# Nanobody variants against a bacterial nucleotidyltransferase domain

The target is a bacterial nucleotidyltransferase domain-containing protein. The site is a mostly helical surface, bordered by a strand and a loop, that mixes hydrophobic side chains with polar and acidic ones.

Target sequence: MISDDIREELINGLREILSEKLDSIILYGSFARGDATSESDVDIALIINTSLNDDMRNAFLHWNALMDLKYEKVFSIVDIEREQIDKWGSVLPFYKNVKNEGIVLWKAA

Starting nanobody (VHH) sequence: EVQLVESGGGVVQPGGSLRLSCAASGFTVSDEQLYWYRQAAGIERELIASIGPENYTFYVKSVKGRFTISRDNSENTMYLQMNSLRAEDTGLYYCAKIDTYFDSSRYKLRMTKTYWGQGTLVTVSS

Modelled complex:
């Protein structure tokens, strides 16, 4: 359960940085389960079609740091290649959690 | 000493254009990730655009397609071209340089110190 402002800013920033490489943005973890505290990280999984180049990764790191500062939260954002979560999503605990409890914030058409 | 000086603000009608400048000294603009923020009355400063060493640009939704960030390395100056201005674009505009430290254990950049300019006022009114 994240504010509309945070949701919109996550979507806008990530789409700008990652553009067509971005498949979906998924909220998971305690905020998706509804048991987050004031100390909880905001856990975000990005499903990407191909790996990020160095320039995109640098832009992402800087943007992520600004989001943390602005909202006084920790946005723990990981990128997962779509083939990996398709292949391992029912097996590996991390991917299983993302698939089972994740809330899709945005998905490419 | 790191210094940032904004200029180019003014009063403009809706639909109009302005170009803001950020003159930098004490560092080289081509080596840094640089930012434009704006602050409307009663609101905290918000990031609106950034440009990195590889000229990778970033815009928030509210300005994308209307604003263009750029820099001229020979003049050590960053710019913000603002087109199709709206009343909600009214505010004090700041350029910024933010020092960072890479925390490899968390795979995150940590922001340590922000250098701000004095700001330049943009008023969009009919």
């Amino acid at each position: 359960m994240i504010s509309d402002d945070i949701r919109e800013e996550l979507i806008n920033g990530l789409r700008e940085i990652l553009s067509e490489k971005l498949d979906s943005i998924i909220l998971y973890g305690s905020f998706a389960r509804g048991d987050a505290t004031s100390e909880s990280d905001v856990d975000i999984a990005l499903i990407i079609n191909t790996s990020l180049n160095d320039d995109m990764r640098n832009a992402f790191l800087h943007w992520n740091a600004l989001m943390d500062l602005k909202y006084e939260k920790v946005f723990s954002i990981v990128d997962i290649e779509r083939e990996q979560i398709d292949k391992w999503g029912s097996v590996l605990p991390f991917y299983k959690n993302v698939k089972n409890e994740g809330i899709v914030l945005w998905k490419a058409a | 000493e790191v210094q940032l000086v904004e200029s180019g603000g003014g009063v403009v009608q809706p639909g109009g254009s302005l170009r803001l400048s950020c003159a930098a000294s004490g560092f080289t603009v081509s080596d840094e990730q640089l930012y434009w923020y704006r602050q409307a009355a009663g609101i905290e400063r918000e990031l609106i655009a950034s440009i990195g060493p590889e000229n990778y640009t970033f815009y928030v939704k509210s300005v994308k397609g209307r604003f263009t960030i750029s820099r001229d390395n020979s003049e050590n100056t960053m710019y913000l071209q603002m087109n199709s201005l709206r009343a909600e674009d009214t505010g004090l505009y700041y350029c910024a340089k933010i020092d960072t430290y890479f925390d490899s254990s968390r795979y995150k950049l940590r922001m340590t110190k922000t250098y701000w300019g004095q700001g330049t006022l943009v008023t969009v009114s009919s």

Every structure and binding outcome here is computed, and none is measured. Numbering is sequential along each chain and follows no antibody scheme.

In the starting model, binder Gln33, Tyr35, Leu47, Leu109 and Met111 gather around the target helix bearing Leu61, His62, Ala65 and Leu66. Binder Tyr56 and Phe58 lie against target Ile17, while binder Lys108 pairs with target Asp68.

## 1. Phe102 to Tyr, Lys108 to Ser

For this binder, changing Phe102 to Tyr and Lys108 to Ser in CDR3 is predicted to hinder binding. Phe102 has no steady contact beforehand, whereas Lys108 forms a salt bridge with target Asp68 and a hydrogen bond to the backbone of target Phe75. The candidate cannot be placed reliably on the target. Short, uncharged serine is the likelier cause, though the substitutions are not tested separately.

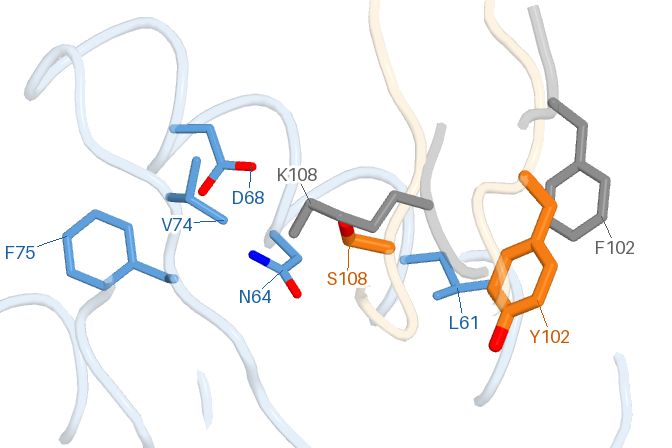
Lys108 to Ser and Phe102 to Tyr, with old side chains gray, new ones orange, and target residues including Asp68 and Phe75 blue. Throughout, dashed lines are the polar contacts of just the one model drawn; the text follows the consensus of the predictions, so the two can differ.

## 2. Gln33 to Ser, Tyr56 to Met, Lys108 to Gln

Modeling suggests that, on changing Gln33 to Ser, Tyr56 to Met and Lys108 to Gln, the binder loses affinity. In the running best, Gln33 of CDR1 rests on target His62, and Tyr56 of CDR2 touches target Ile17 and Ala59 while hydrogen bonding to the Ile17 backbone. No dependable pose emerges, perhaps because these contacts are disturbed just as the charge facing target Asp68 is removed.

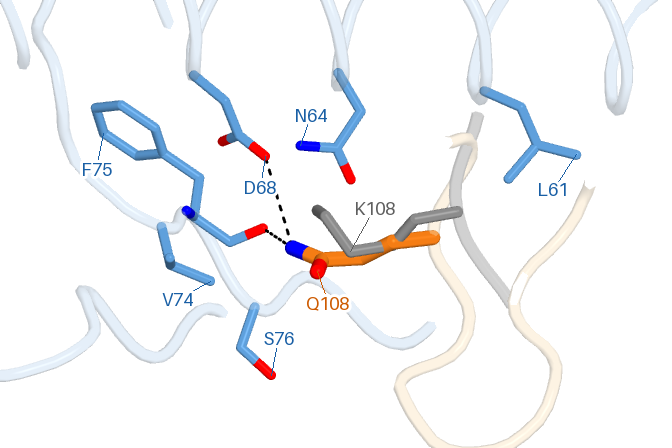
Lys108 to Gln, with target Asn64, Asp68, Phe75 and Ser76.

## 3. Met111 to Pro

Met111 to Pro seems to diminish predicted affinity. This CDR3 methionine lies against target Ala65 and Leu66, and the proline candidate has no trustworthy pose. The interface as it stands may depend on the reach of the flexible hydrophobic side chain. The starting design remains the running best.

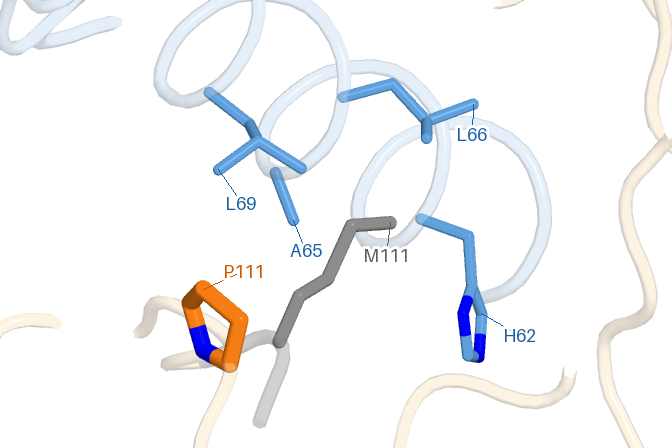
Met111 to Pro, with target His62, Ala65, Leu66 and Leu69.

## 4. Gln33 to Trp, Arg110 to Phe

With Gln33 to Trp and Arg110 to Phe in place, the binder is expected to bind far better. Where glutamine only rests on target His62, Trp33 packs against target Ala59 and His62 and hydrogen bonds to Asn58 and His62. The indole offers both a broad face and a polar NH, which plausibly suits this partly polar helix.

In CDR3, Arg110 has no steady contact and Phe110 only grazes target Asp68. The contacts therefore point to tryptophan, without isolating it. Binder Tyr56 loses its backbone hydrogen bond to target Ile17. Both substitutions carry forward.

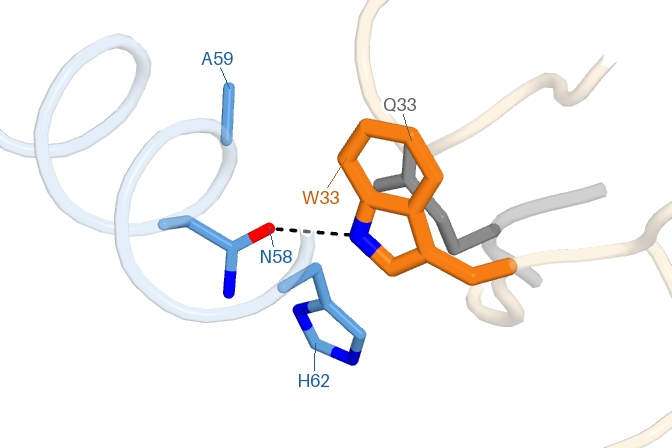
Gln33 to Trp, with target Asn58, Ala59 and His62.

## 5. Trp33 to Asn, Glu54 to His, Met111 to Trp

Following Trp33 to Asn, Glu54 to His and Met111 to Trp, the complex is predicted to be far less stable. Replacing Glu54 in CDR2 removes a negative charge close to target Asp55, yet the candidate finds no reliable placement. Asparagine may be too small to cover target Ala59 and His62, and tryptophan may crowd methionine's place at target Ala65 and Leu66. None of these substitutions is kept.

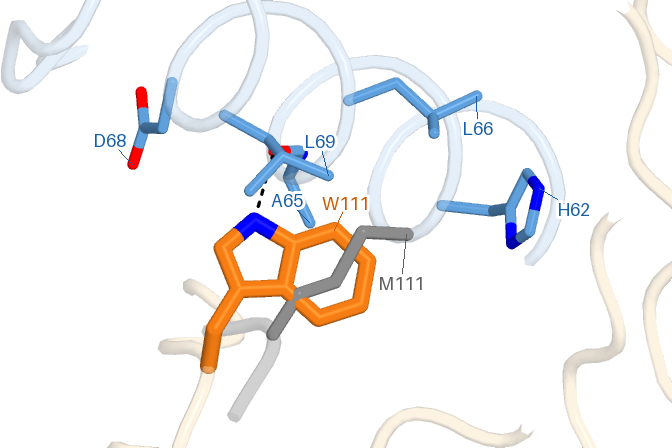
Met111 to Trp, with target Ala65, Leu66, Asp68 and Leu69.

## 6. Met111 to Pro

The binder carrying Met111 to Pro outperforms the running best in predicted binding. Methionine contacts target Ala65 and Leu66, whereas proline sits against Ala65, Asp68 and Leu69. Binder Phe110 gains packing against target Val74, while framework Leu47 loses touch with target Leu66.

The same substitution is unfavorable in candidate 3, before Trp33 and Phe110 are present. One reading is that proline's rigid ring helps once the interface is anchored elsewhere and there is a neighboring phenylalanine to position. Pro111 carries forward.

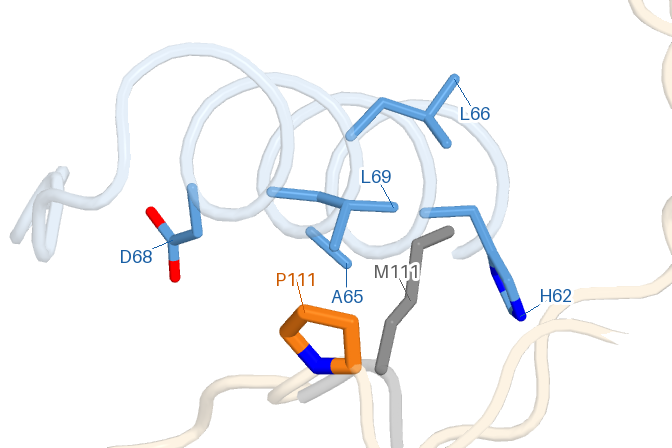
Met111 to Pro, with target Ala65, Leu66, Asp68 and Leu69.

## 7. Glu54 to Lys, Phe58 to Glu, Leu109 to Tyr

For this binder, combining Glu54 to Lys, Phe58 to Glu and Leu109 to Tyr hinders predicted binding. Lys54 turns a marginal contact with target Asp55 into a salt bridge, and Tyr109 in CDR3 keeps leucine's contacts with target Leu61 and His62. In CDR2, however, a ring lying on target Gly13 and Glu16 gives way to a carboxylate against Glu16 and Ile17. Repulsion from target Glu16 and the loss of aromatic packing may outweigh the new bridge. The running best stands.

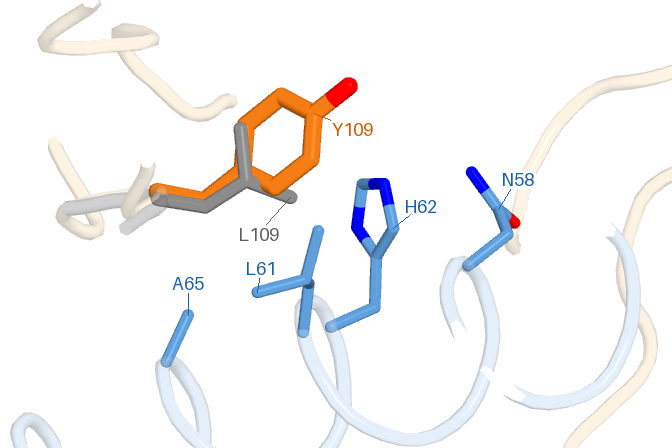
Leu109 to Tyr, with target Asn58, Leu61, His62 and Ala65.

## 8. Arg106 to Glu, Lys108 to Arg, Leu109 to Tyr

Modeling suggests that, with Arg106 to Glu, Lys108 to Arg and Leu109 to Tyr in CDR3, the binder loses a great deal of affinity. Arg108 retains lysine's partners, and Tyr109 adds a hydrogen bond to target Asn58. The charge reversal at 106, however, removes a salt bridge with target Asp41. Binder Phe110 also leaves target Val74, and Pro111 leaves target Asp68, suggesting a less well seated loop. A new bridge from framework Lys61 to target Glu8 apparently cannot compensate, and the candidate is dropped.

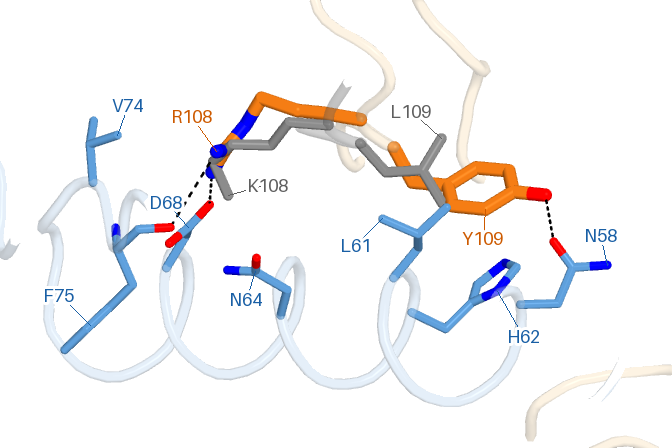
Lys108 to Arg and Leu109 to Tyr, with target Asn58, Leu61, His62, Asp68 and Phe75.

## 9. Ile98 to Val, Lys108 to Arg

Ile98 to Val together with Lys108 to Arg seems to diminish computed affinity sharply. Position 98 in CDR3 trades target Leu69 for Leu66, while arginine keeps the links to target Asp68 and Phe75. As in candidate 8, binder Lys61 gains its bridge while Phe110 and Pro111 lose target Val74 and Asp68, respectively. The shared pattern suggests that the larger arginine displaces the loop, although it is never tested alone. Neither substitution is kept.

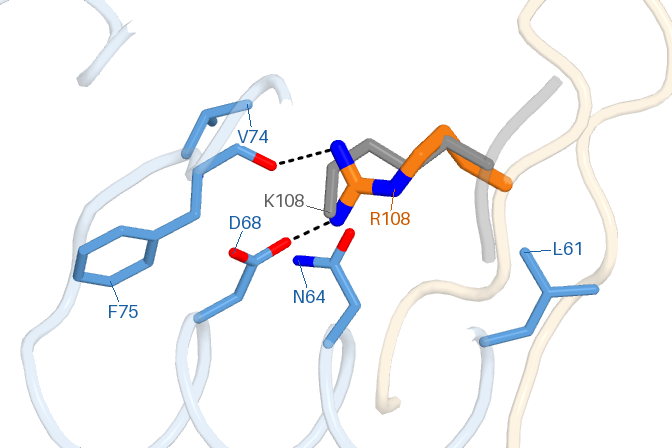
Lys108 to Arg, with target Asn64, Asp68, Val74 and Phe75.

## 10. Pro53 to Asp, Glu54 to Lys, Thr100 to Val

With Pro53 to Asp, Glu54 to Lys and Thr100 to Val in place, the binder is predicted to bind better. Glancing CDR2 contacts become specific ones: Asp53 hydrogen bonds to target Asn58, and Lys54 bridges to target Asp55. Val100 in CDR3, like threonine, only brushes target His62 and Ala65.

Binder Trp33 exchanges its hydrogen bond to target Asn58 for packing, and framework Leu47 and Lys64 gain packing against target Leu66 and Glu16, respectively. Better polar pairing in CDR2 is a reasonable explanation, but no single substitution can be credited. All three carry forward.

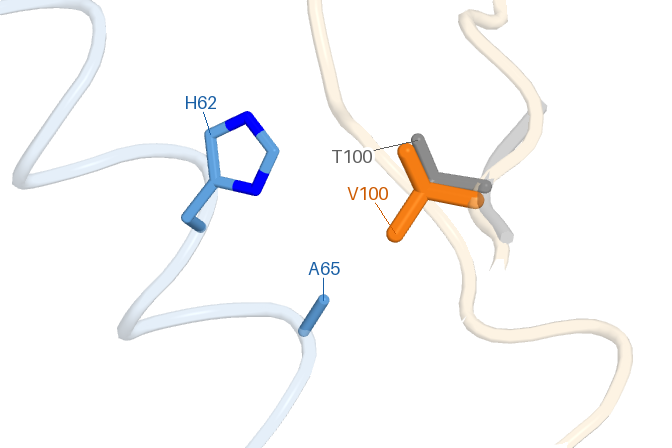
Thr100 to Val, with target His62 and Ala65.

## 11. Tyr35 to Thr

Following Tyr35 to Thr, the modeled complex is far less stable. The CDR1 tyrosine reaches target Leu66, while the shorter threonine makes no lasting contact. Binder Trp33 also moves from target Asn58 and Ala59 toward Ala65, Leu66 and Leu69, losing its hydrogen bond to His62. Tyr35 thus appears both to cover a hydrophobic patch and to hold the tryptophan in register. It stays.

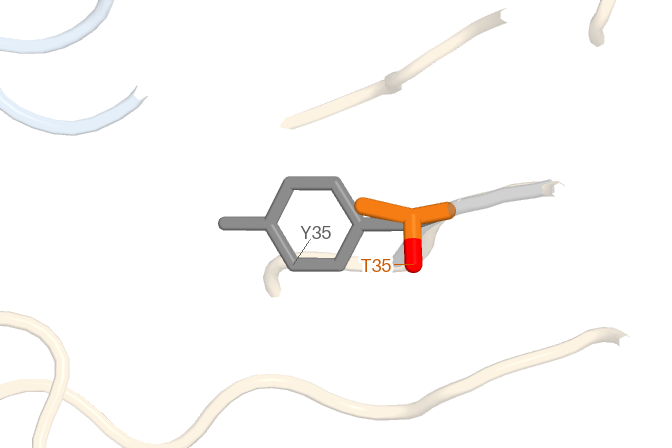
Tyr35 to Thr, with the old binder laid onto the new pose and no target residue close enough to draw.

## 12. Trp33 to Leu, Lys54 to Thr, Lys108 to Tyr

The candidate carrying Trp33 to Leu, Lys54 to Thr and Lys108 to Tyr falls far short of the running best in predicted binding. Its pose is too uncertain to read. Leucine cannot supply the side-chain hydrogen bond to target His62, and neutral replacements cannot form the salt bridges to target Asp55 and Asp68. These losses may combine, and the candidate is set aside.

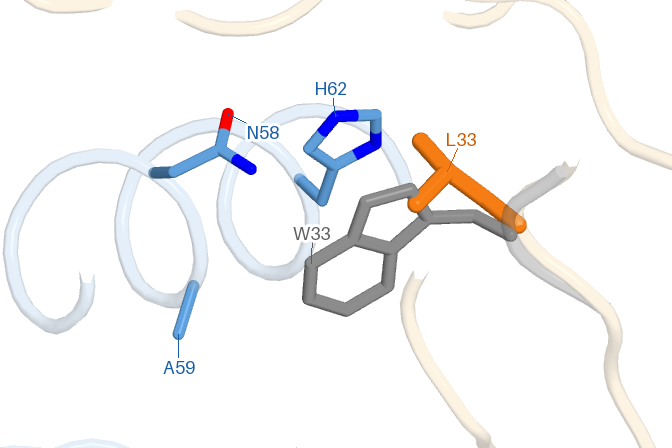
Trp33 to Leu, with the candidate laid onto the earlier design's pose beside target Asn58, Ala59 and His62.

## 13. Ile98 to Phe, Val100 to Arg

For this binder, Ile98 to Phe with Val100 to Arg is predicted to hinder binding severely. Phe98 still touches target Leu69, while Arg100 loses valine's faint contact with target His62 and Ala65. Binder Trp33 shifts to target Leu61, giving up Asn58, Ala59 and its hydrogen bond to His62. Binder Ser50 now bonds to that histidine, and Phe58 reaches target Leu66. Added bulk in CDR3 may force this rearrangement, and the running best is unchanged.

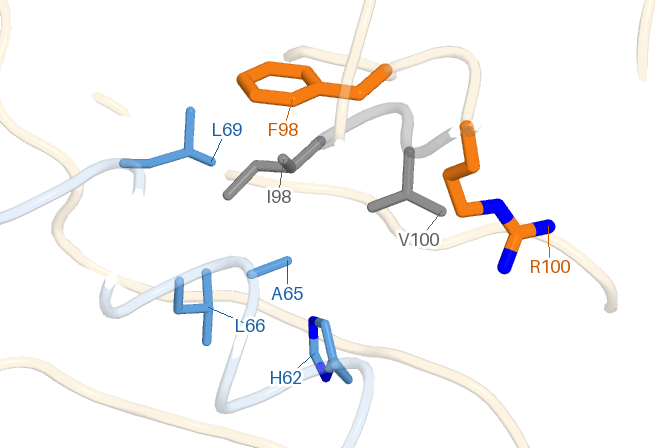
Ile98 to Phe and Val100 to Arg, with target His62, Ala65, Leu66 and Leu69.

## 14. Lys54 to Asp

Modeling suggests that, on changing Lys54 to Asp, the binder retains about the same affinity. The salt bridge to target Asp55 becomes a close approach of like charges, and binder Asp53 loses its hydrogen bond to target Asn58. The contacts do not explain this tolerance, which cautions against crediting candidate 10 to those polar pairs. The running best keeps Lys54.

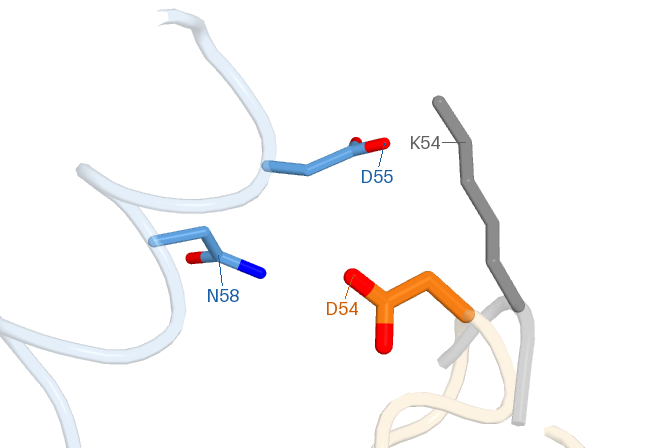
Lys54 to Asp, with target Asp55 and Asn58.

## 15. Tyr35 to Arg, Tyr56 to Phe, Arg106 to Gln

Combining Tyr35 to Arg, Tyr56 to Phe and Arg106 to Gln seems to diminish predicted affinity greatly. The original residues meet target Leu66, Ala59 and Asp41, respectively, and the candidate has no convincing pose. Placing a charge by the leucine and removing one by the aspartate look more costly than losing the hydroxyl of Tyr56, though the effects cannot be separated. None carries forward.

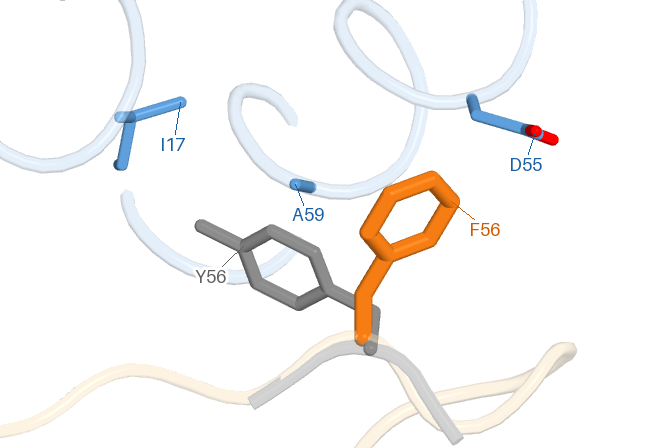
Tyr56 to Phe, with the candidate laid onto the earlier design's pose beside target Ile17, Asp55 and Ala59.

## 16. Lys108 to Gln, Phe110 to His

With Lys108 to Gln and Phe110 to His in place, the binder is expected to bind worse. Gln108 hydrogen bonds to the backbone of target Phe75 but lacks the salt bridge to Asp68, and the more polar His110 does not hold target Val74. Binder Pro111 loses target Asp68, while Tyr107 gains target Leu61. The lost charge pairing and hydrophobic contact probably outweigh the gains, and neither substitution is kept.

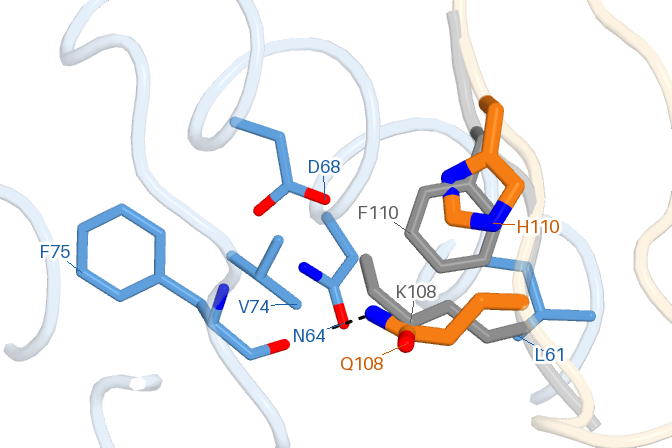
Lys108 to Gln and Phe110 to His, with target Leu61, Asp68, Val74 and Phe75.

## The final design and what the predictions favor

Candidate 10 is the overall best, with a confidently modeled interface and far better predicted binding than the start. It carries Gln33 to Trp, Pro53 to Asp, Glu54 to Lys, Thr100 to Val, Arg110 to Phe and Met111 to Pro.

Final sequence: EVQLVESGGGVVQPGGSLRLSCAASGFTVSDEWLYWYRQAAGIERELIASIGDKNYTFYVKSVKGRFTISRDNSENTMYLQMNSLRAEDTGLYYCAKIDVYFDSSRYKLFPTKTYWGQGTLVTVSS

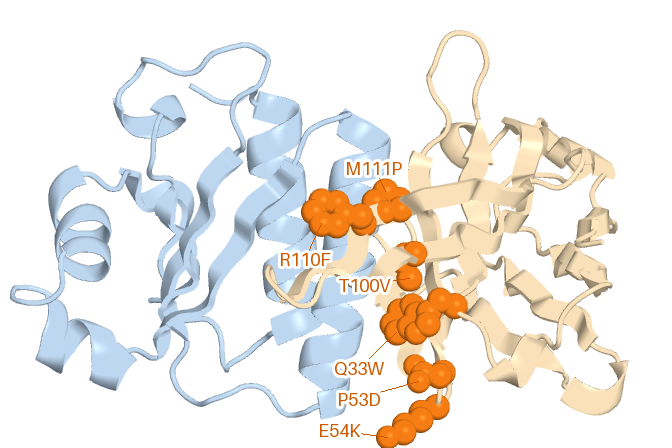
The whole final complex, with the target pale blue, the binder pale orange and side chains that differ from the start as orange spheres.

The predictions favor aromatic coverage of the target helix, with binder Trp33 over target Asn58, Ala59 and His62, and binder Tyr35, alongside Leu47, on target Leu66. In CDR2, Tyr56 covers target Ala59, and the uncharged ring of Phe58 lies against target Gly13, Glu16, Ile17 and Trp63.

In CDR3 they favor positive charges facing acids: Arg106 at target Asp41 and Lys108 at target Asp68. Hydrophobic residues complete the fit, with Ile98 on target Leu69, Leu109 on target Leu61 and His62, and Phe110 on target Val74. Pro111 helps only in the background containing Trp33 and Phe110. Most of these preferences rest on grouped substitutions, with direct evidence for Tyr35, Pro111 and the tolerance of either charge at binder position 54.

The predictions argue against small or charged residues at binder position 35, and more tentatively against shrinking 33, placing an acid at 58 or 106, adding bulk at 98 and 100, or replacing Lys108, even with arginine.